Scientist: The target is an SHSP domain-containing protein from Bacillaceae.

Target sequence: MKKKKQPQNQTLNFDLVEKWLENFFLDPLTSYFDQTQFQIDLYETEKQWIVEAILSEFEASEIKVFIEEKKLTISALQYPPTADQNKKMRSIEFPFLVTTQEVSAAFSNGILEIFISKTEKGSGKNRFITLP

Starting minibinder sequence: HTLVRRFRGQRVYLDKRGLEMFVESIEEALRRPEEEVRIRMDAKLEEDAPHYTTYYFLFPRERGEELLRVLRAVLEAMNQ

The predicted pose of the binder on its target:
């Protein structure tokens, strides 16, 4: 439920729109990549962007974080490799060059956290981000 | 690190300007060929709040297209 407005329009029922929006955000098809790959939450604070990825079936050594220009890629691959190997990957494109910012990551209790600083600069190079 | 979870459990308010920005974000995201789109939503935690709170979503392109059609209809109705 998101809005307040003067009702006067016979062509659009705002109560039905609000119900549609509520169902839209709950629909598994809206969260398709969360369902088929892994869940990502993305948010922005005054000083940084924060990416949180739920990767509870993986170990830190199985996770790679790569930044290339505006793109952040998270990939995870379980070892040992098999025919039905669990492989997951997602990418997020930002409206700015991620490579120019300081980026750090931490993996704990199955949750990958990636911090992209708004204030601290990085090398500007495409690079893997170290998980401590 | 629970901001998105609080959003999903918390009522938010989209005023006309917030809806305009939401539509603009979806239009920009859909200009790129990516099958997964990052969409910005600016909403208020209270109806008369002085500031927006910004949320981000990662949707399949097709779902972004569906959302855009609905939000455009809402804005059109609000302008009549």
């Amino acid at each position: 439920m998101k809005k307040k407005k003067q009702p006067q329009n016979q062509t659009l029922n705002f109560d039905l729109v609000e119900k549609w929006l509520e169902n839209f955000f709950l629909d598994p098809l809206t969260s398709y990549f969360d369902q088929t790959q892994f869940q990502i939450d993305l948010y922005e604070t005054e000083k940084q962007w924060i990416v949180e990825a739920i990767l509870s079936e993986f170990e830190a050594s199985e996770i790679k974080v790569f930044i290339e220009e505006k793109k952040l890629t998270i990939s995870a691959l379980q070892y040992p490799p098999t025919a039905d190997q669990n492989k997951k990957m997602r990418s997020i494109e930002f409206p700015f060059l991620v490579t120019t910012q300081e980026v750090s990551a931490a993996f704990s209790n199955g949750i990958l956290e990636i911090f992209i600083s708004k204030t601290e600069k990085g090398s500007g190079k495409n690079r893997f981000i170290t998980l401590p | 690190h629970t901001l998105v979870r609080r959003f999903r459990g918390q009522r938010v308010y989209l005023d006309k300007r917030g809806l305009e920005m939401f539509v603009e974000s979806i239009e920009e995201a859909l200009r790129r060929p990516e099958e997964e789109v990052r969409i910005r939503m600016d909403a208020k935690l209270e109806e008369d709040a002085p500031h927006y709170t910004t949320y981000y979503f990662l949707f399949p392109r097709e779902r972004g297209e569906e959302l855009l059609r609905v939000l455009r209809a809402v804005l059109e109705a609000m302008n009549q």

Colleague: All the structures and binding effects here are computed rather than measured, so they could be mistaken.

Scientist: Do Y to W at position 56 and F to I at position 59 push the binder's affinity up or down?

Colleague: Up, by prediction, so this becomes the running best. Both sit on the binder's fourth strand. W56 keeps tyrosine's packing against target L42, E44 and W49, and its hydrogen bond to E44. I59 still meets target F24 and T30 but loses F25. The broader ring at 56 may cover its patch better, though neither swap can be credited alone.

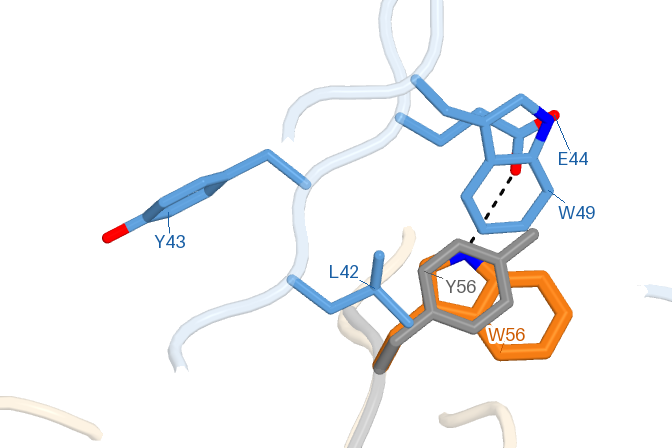
Y to W at position 56, with the old side chain gray, the new one orange, and target L42, Y43, E44 and W49 blue. Each close-up shows one of several predicted models, with close polar atoms joined by dashes; the text follows the consensus of the predictions, so the two can differ.

Scientist: Good or bad for binding: F to W at position 57?

Colleague: Very bad, as modelled. Either ring on this fourth-strand position touches target F25, but the binder shifts and its V74 loses target F14. Tryptophan may be too bulky here.

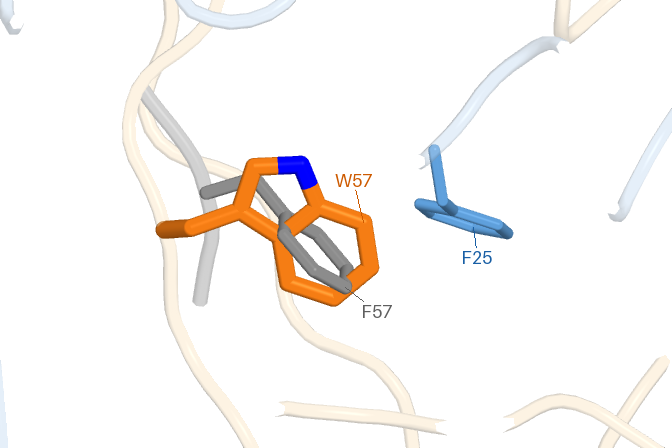
F to W at position 57, beside target F25.

Scientist: After R to S at position 6 and E to D at position 34, does the binder attach better?

Colleague: No, it is predicted to attach about as before, so neither swap stays. Position 6, on the first strand, only grazes target E22 either way. Loop residue 34 still puts a negative charge near target E93.

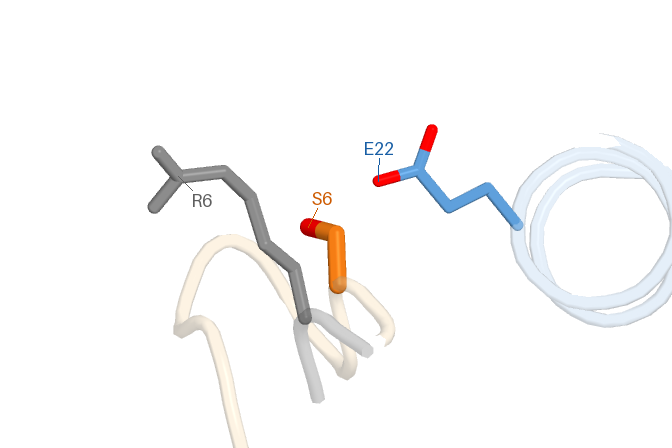
R to S at position 6, near target E22.

Scientist: Which way does affinity move with R to L at position 38 and V to A at position 74?

Colleague: Up, in the prediction, and both join the running best. On the third strand, R38 touches target L42 and P95 and hydrogen-bonds to the backbone of E93. Leucine instead lies against target L42, I92 and F94, an oily patch that plausibly suits it. On the second helix, A74 keeps target V17 but loses L12 and F14. The two effects can't be separated.

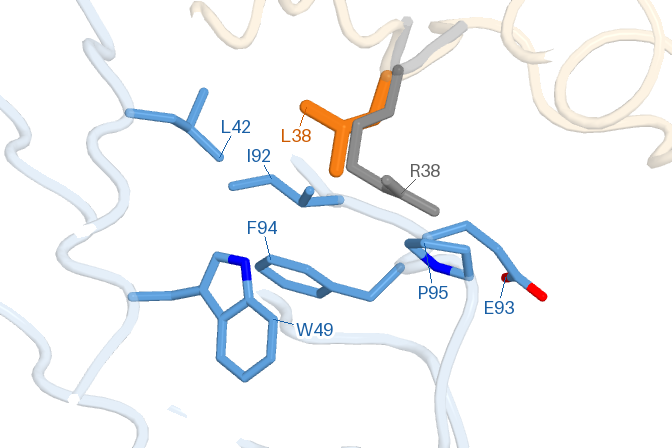
R to L at position 38, among target L42, W49, I92, E93, F94 and P95.

Scientist: Is R to N at position 63 good or bad for binding?

Colleague: Bad, by a wide computed margin. From the second helix, R63 lies against target F24 and L29, forms a salt bridge with D27 and hydrogen-bonds to T30. Asparagine trades all that for packing and a hydrogen bond at target P28. Arginine's reach and charge probably both matter.

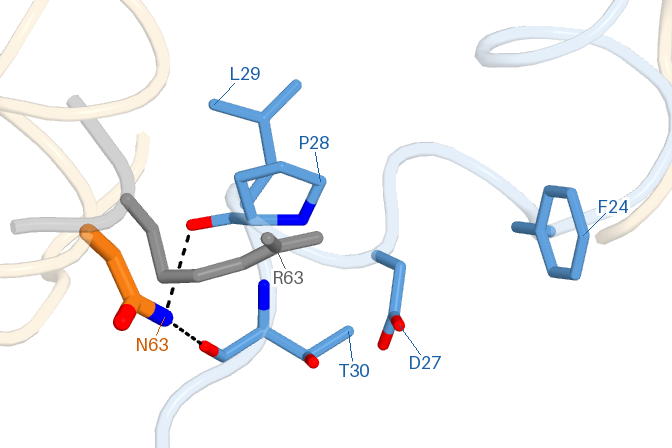
R to N at position 63, with target F24, D27, P28, L29 and T30.

Scientist: Does it hold better with L to M at position 14 and L to I at position 58?

Colleague: No, it is expected to hold less well. Second-strand L14 only brushes target L21, while methionine reaches target F14 and adds a backbone hydrogen bond to E18. Fourth-strand residue 58 keeps target I92. However, binder W56 loses target P95 and binder A74 loses target V17, which may outweigh the gains.

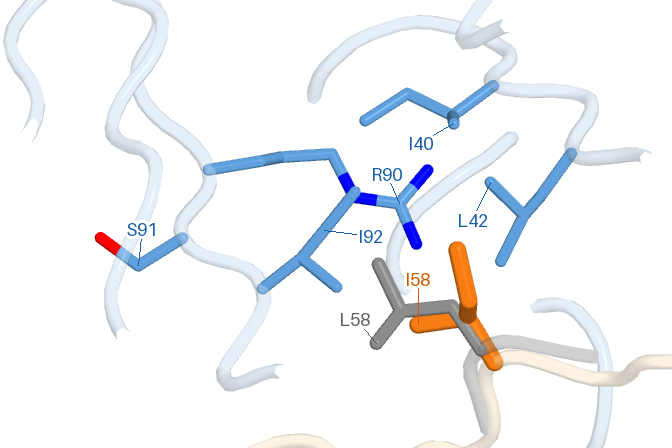
L to I at position 58, near target I40, L42, R90, S91 and I92.

Scientist: Up or down for affinity: R to A at position 32 with R to Q at position 63?

Colleague: Sharply down, by prediction. Loop residue 32 loses its salt bridge to target E93, Q63 retains only target F24, and the binder shifts. Removing two salt bridges is a likely cause, consistent with the asparagine result at 63.

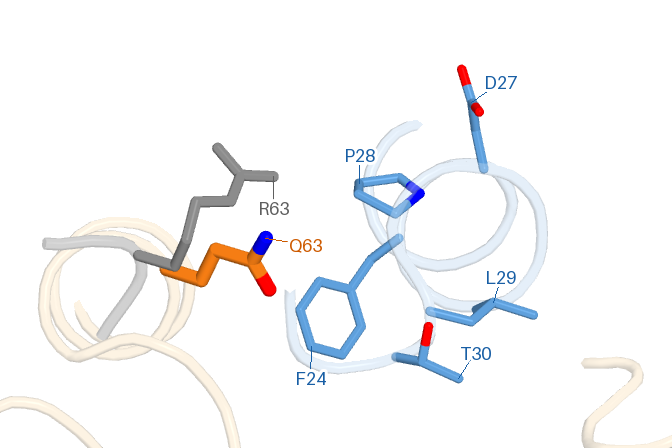
R to Q at position 63, with target F24, D27, P28, L29 and T30.

Scientist: Good or bad: E to W at position 34 and F to V at position 57?

Colleague: Very bad for modelled binding. W34 replaces a like-charge pairing with a hydrogen bond to target E93, but gives up a salt bridge to target K71. The short V57 hardly reaches target F25. Either loss could be responsible.

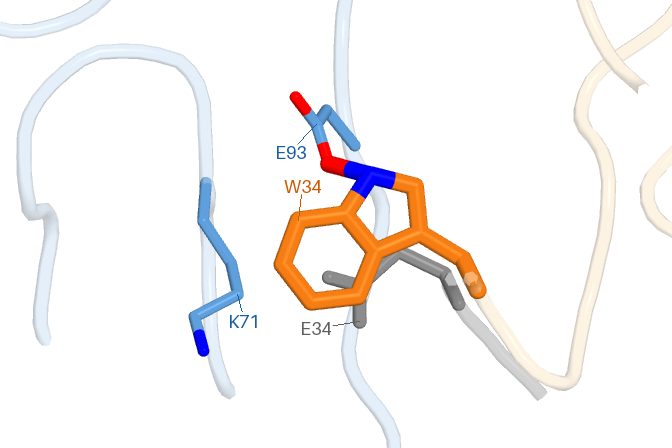
E to W at position 34, beside target K71 and E93.

Scientist: Is attachment better after P to F at position 60 and E to V at position 66?

Colleague: No, it is predicted to be weaker. Fourth-strand P60 rests on target T30 and F33; phenylalanine spreads over target L29, Y32 and F33 and makes a backbone hydrogen bond with T30. Helix residue 66 touches target W20 either way. These local contacts don't explain the drop, though binder L38 loses target I92, and binder E34 its packing against target E93.

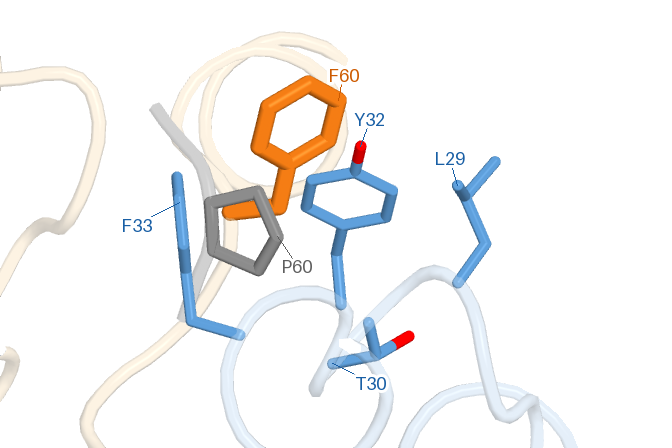
P to F at position 60, with target L29, T30, Y32 and F33.

Scientist: Do R to Y at position 32 and L to I at position 67 raise or lower affinity?

Colleague: They lower the computed affinity greatly. Y32 hydrogen-bonds to target K70, where arginine faces a like charge, but it cannot keep the salt bridge to target E93. On the second helix, I67 keeps target W20 and F24 and adds L21. The missing bridge may be the cost, or isoleucine's poorer fit in a helix.

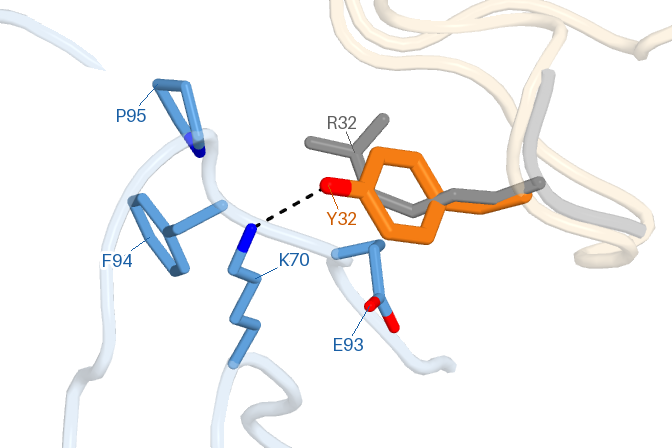
R to Y at position 32, near target K70, E93, F94 and P95.

Scientist: Good or bad for binding: F to Q at position 57?

Colleague: Neither, as predicted, and the running best keeps F57. Glutamine still lies against target F25, so an aromatic ring seems unnecessary here.

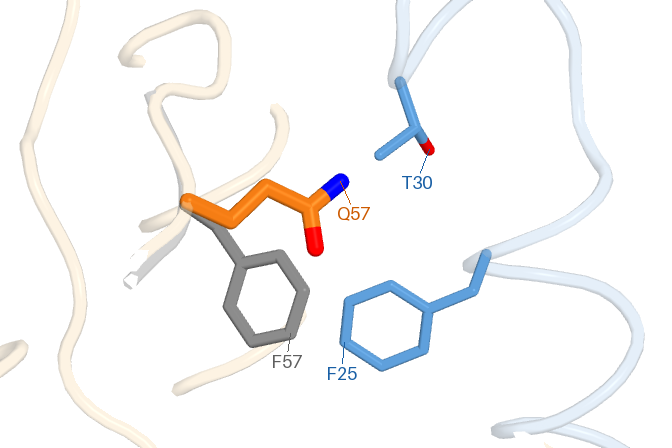
F to Q at position 57, beside target F25 and T30.

Scientist: Does the binder attach better after L to V at position 58 and L to Y at position 71?

Colleague: No, far less well, by prediction. L58 normally meets target I92, and second-helix L71 meets target L21. This design has no reliable placement on the target, so its contacts can't explain the result. Valine may be too short, or tyrosine too large.

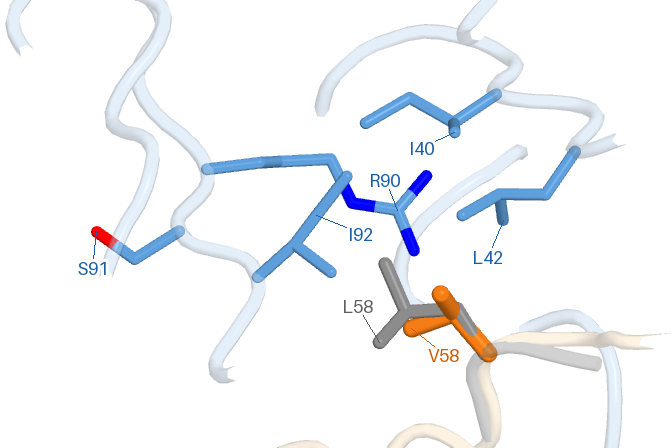
L to V at position 58, with the variant laid onto the earlier design's pose near target I40, L42, R90, S91 and I92.

Scientist: Does M to L at position 78 push affinity up or down?

Colleague: Neither direction, the prediction suggests, so M78 stays. Late in the second helix, both side chains cover target F14. Leucine's added packing and backbone hydrogen bond with target Q10 bring no evident benefit.

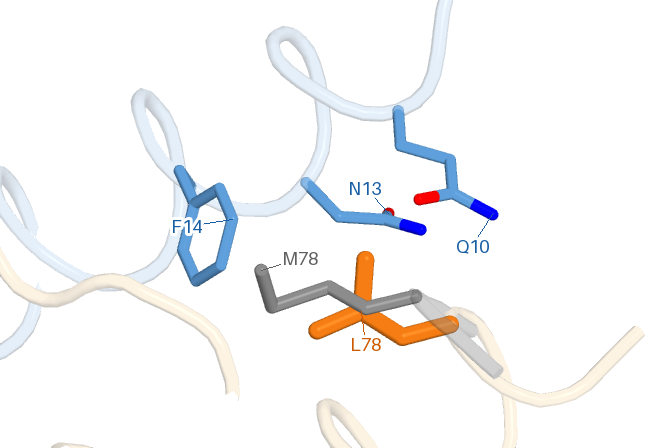
M to L at position 78, with target Q10, N13 and F14.

Scientist: Is W to R at position 56 good or bad?

Colleague: Very bad for predicted binding. W56 hydrogen-bonds to target E44 and rests against E44 and P95. Arginine could in principle pair with that acid, but the modelled complex is too uncertain to read. Since tyrosine and tryptophan are both accommodated, the site probably prefers a ring.

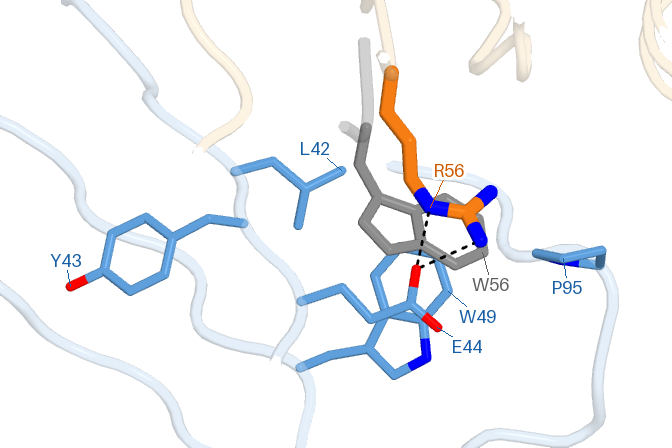
W to R at position 56, near target L42, Y43, E44, W49 and P95.

Scientist: With F to G at position 22 and I to E at position 59, does it hold better?

Colleague: No, its expected hold is much weaker. E59 only skims target T30 and S31, losing isoleucine's packing against F24 and T30, and binder R63 loses its bridge to target D27. A charge probably suits this oily spot poorly. Glycine also removes a faint contact with target F25 and may loosen the binder's first helix.

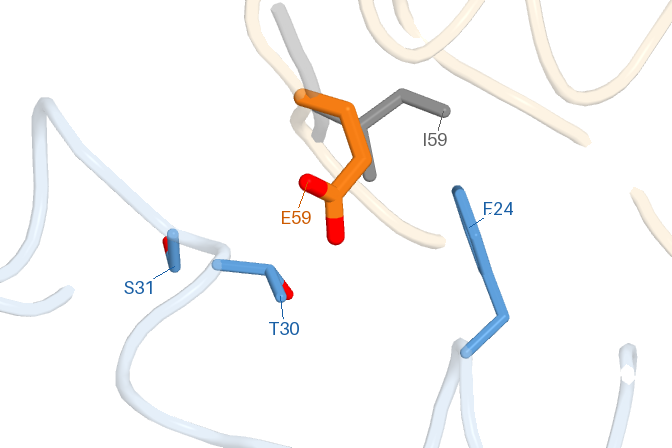
I to E at position 59, with target F24, T30 and S31.

Scientist: Does affinity rise or fall with R to F at position 5?

Colleague: It rises in the prediction, making this the running best. R5, on the first strand, has no consistent target contact, whereas phenylalanine settles against target E18, L21 and F25. The ring likely covers a hydrophobic face of that helix. Its neighbours engage too: binder V4 gains a backbone hydrogen bond to target E18, and binder R6 meets target E22.

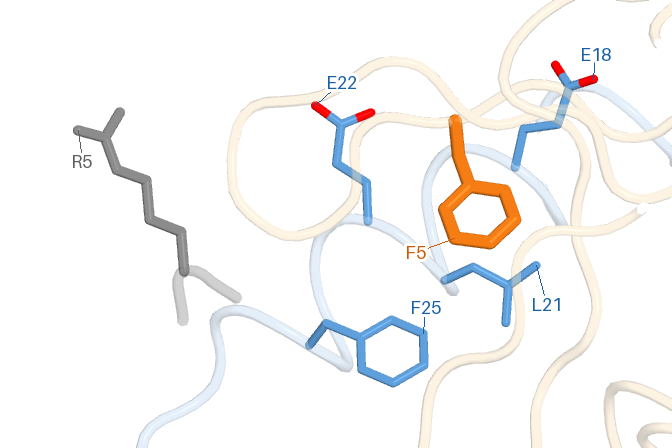
R to F at position 5, with the old binder laid onto the new pose beside target E18, L21, E22 and F25.

Scientist: Good or bad for binding: H to G at position 1?

Colleague: Neither, as computed, so H1 stays. Glycine drops the contact with target F14, while binder R6 gains a backbone hydrogen bond to target E22. The side chain at this tip seems dispensable.

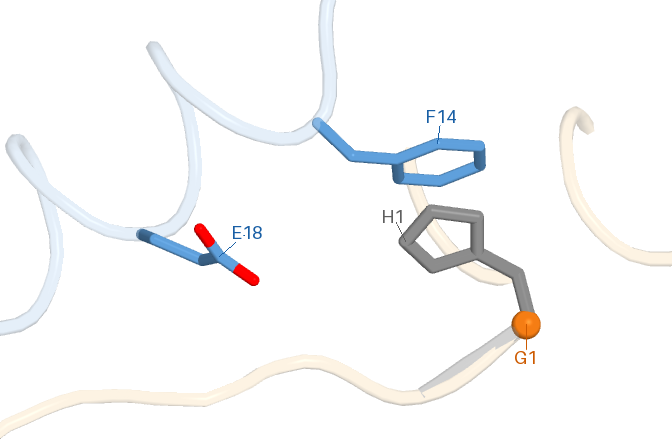
H to G at position 1, near target F14 and E18.

Scientist: After H to V at position 1 and R to N at position 6, does it attach better?

Colleague: No, about as before by prediction, and neither swap is kept. Valine touches target F14 as histidine does. N6 adds hydrogen bonds to target E22, which may merely replace bonds to water.

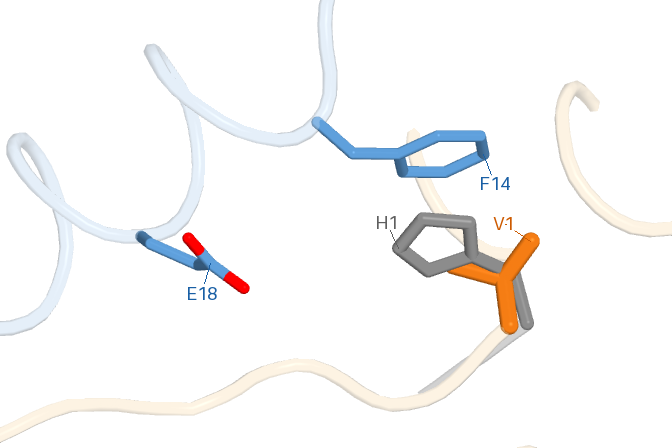
H to V at position 1, near target F14 and E18.

Scientist: Which design is best overall?

Colleague: The one carrying F5, L38, W56, I59 and A74, which is predicted to bind far better than the start, with a confidently modelled interface.

Its sequence: HTLVFRFRGQRVYLDKRGLEMFVESIEEALRRPEEEVLIRMDAKLEEDAPHYTTYWFLIPRERGEELLRVLRAALEAMNQ

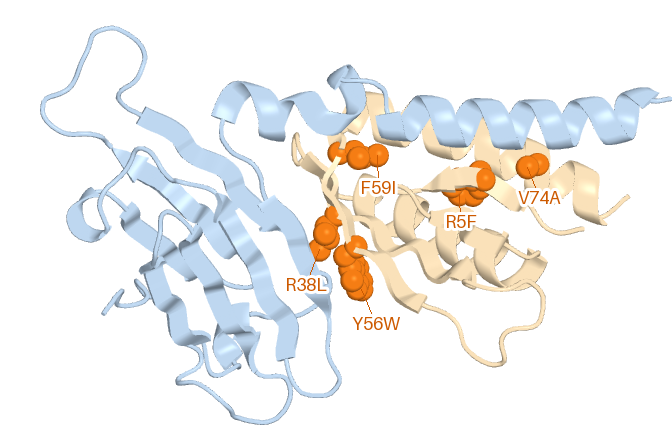
The whole final complex, with the target pale blue, the binder pale orange and side chains that differ from the start as orange spheres.

Scientist: So what does this target want from a binder?

Colleague: The predictions favor hydrophobic cover for the target's helices: phenylalanine at binder position 5 against target L21 and F25, and a nonpolar residue at 59 against target F24. Toward the target's strands, they favor an aromatic hydrogen-bond donor at 56 for target E44, and probably leucines at 38 and 58. The evidence at 38, 58 and 59 comes only from paired swaps. They also favor keeping binder R63 paired with target D27 and, less certainly, binder R32 with target E93.

Binder positions 1, 6 and 78 tolerate the swaps tried, and 57 accepts glutamine. The predictions argue against tryptophan at 57, arginine at 56, shorter neutral residues at 63 and probably an acid at 59.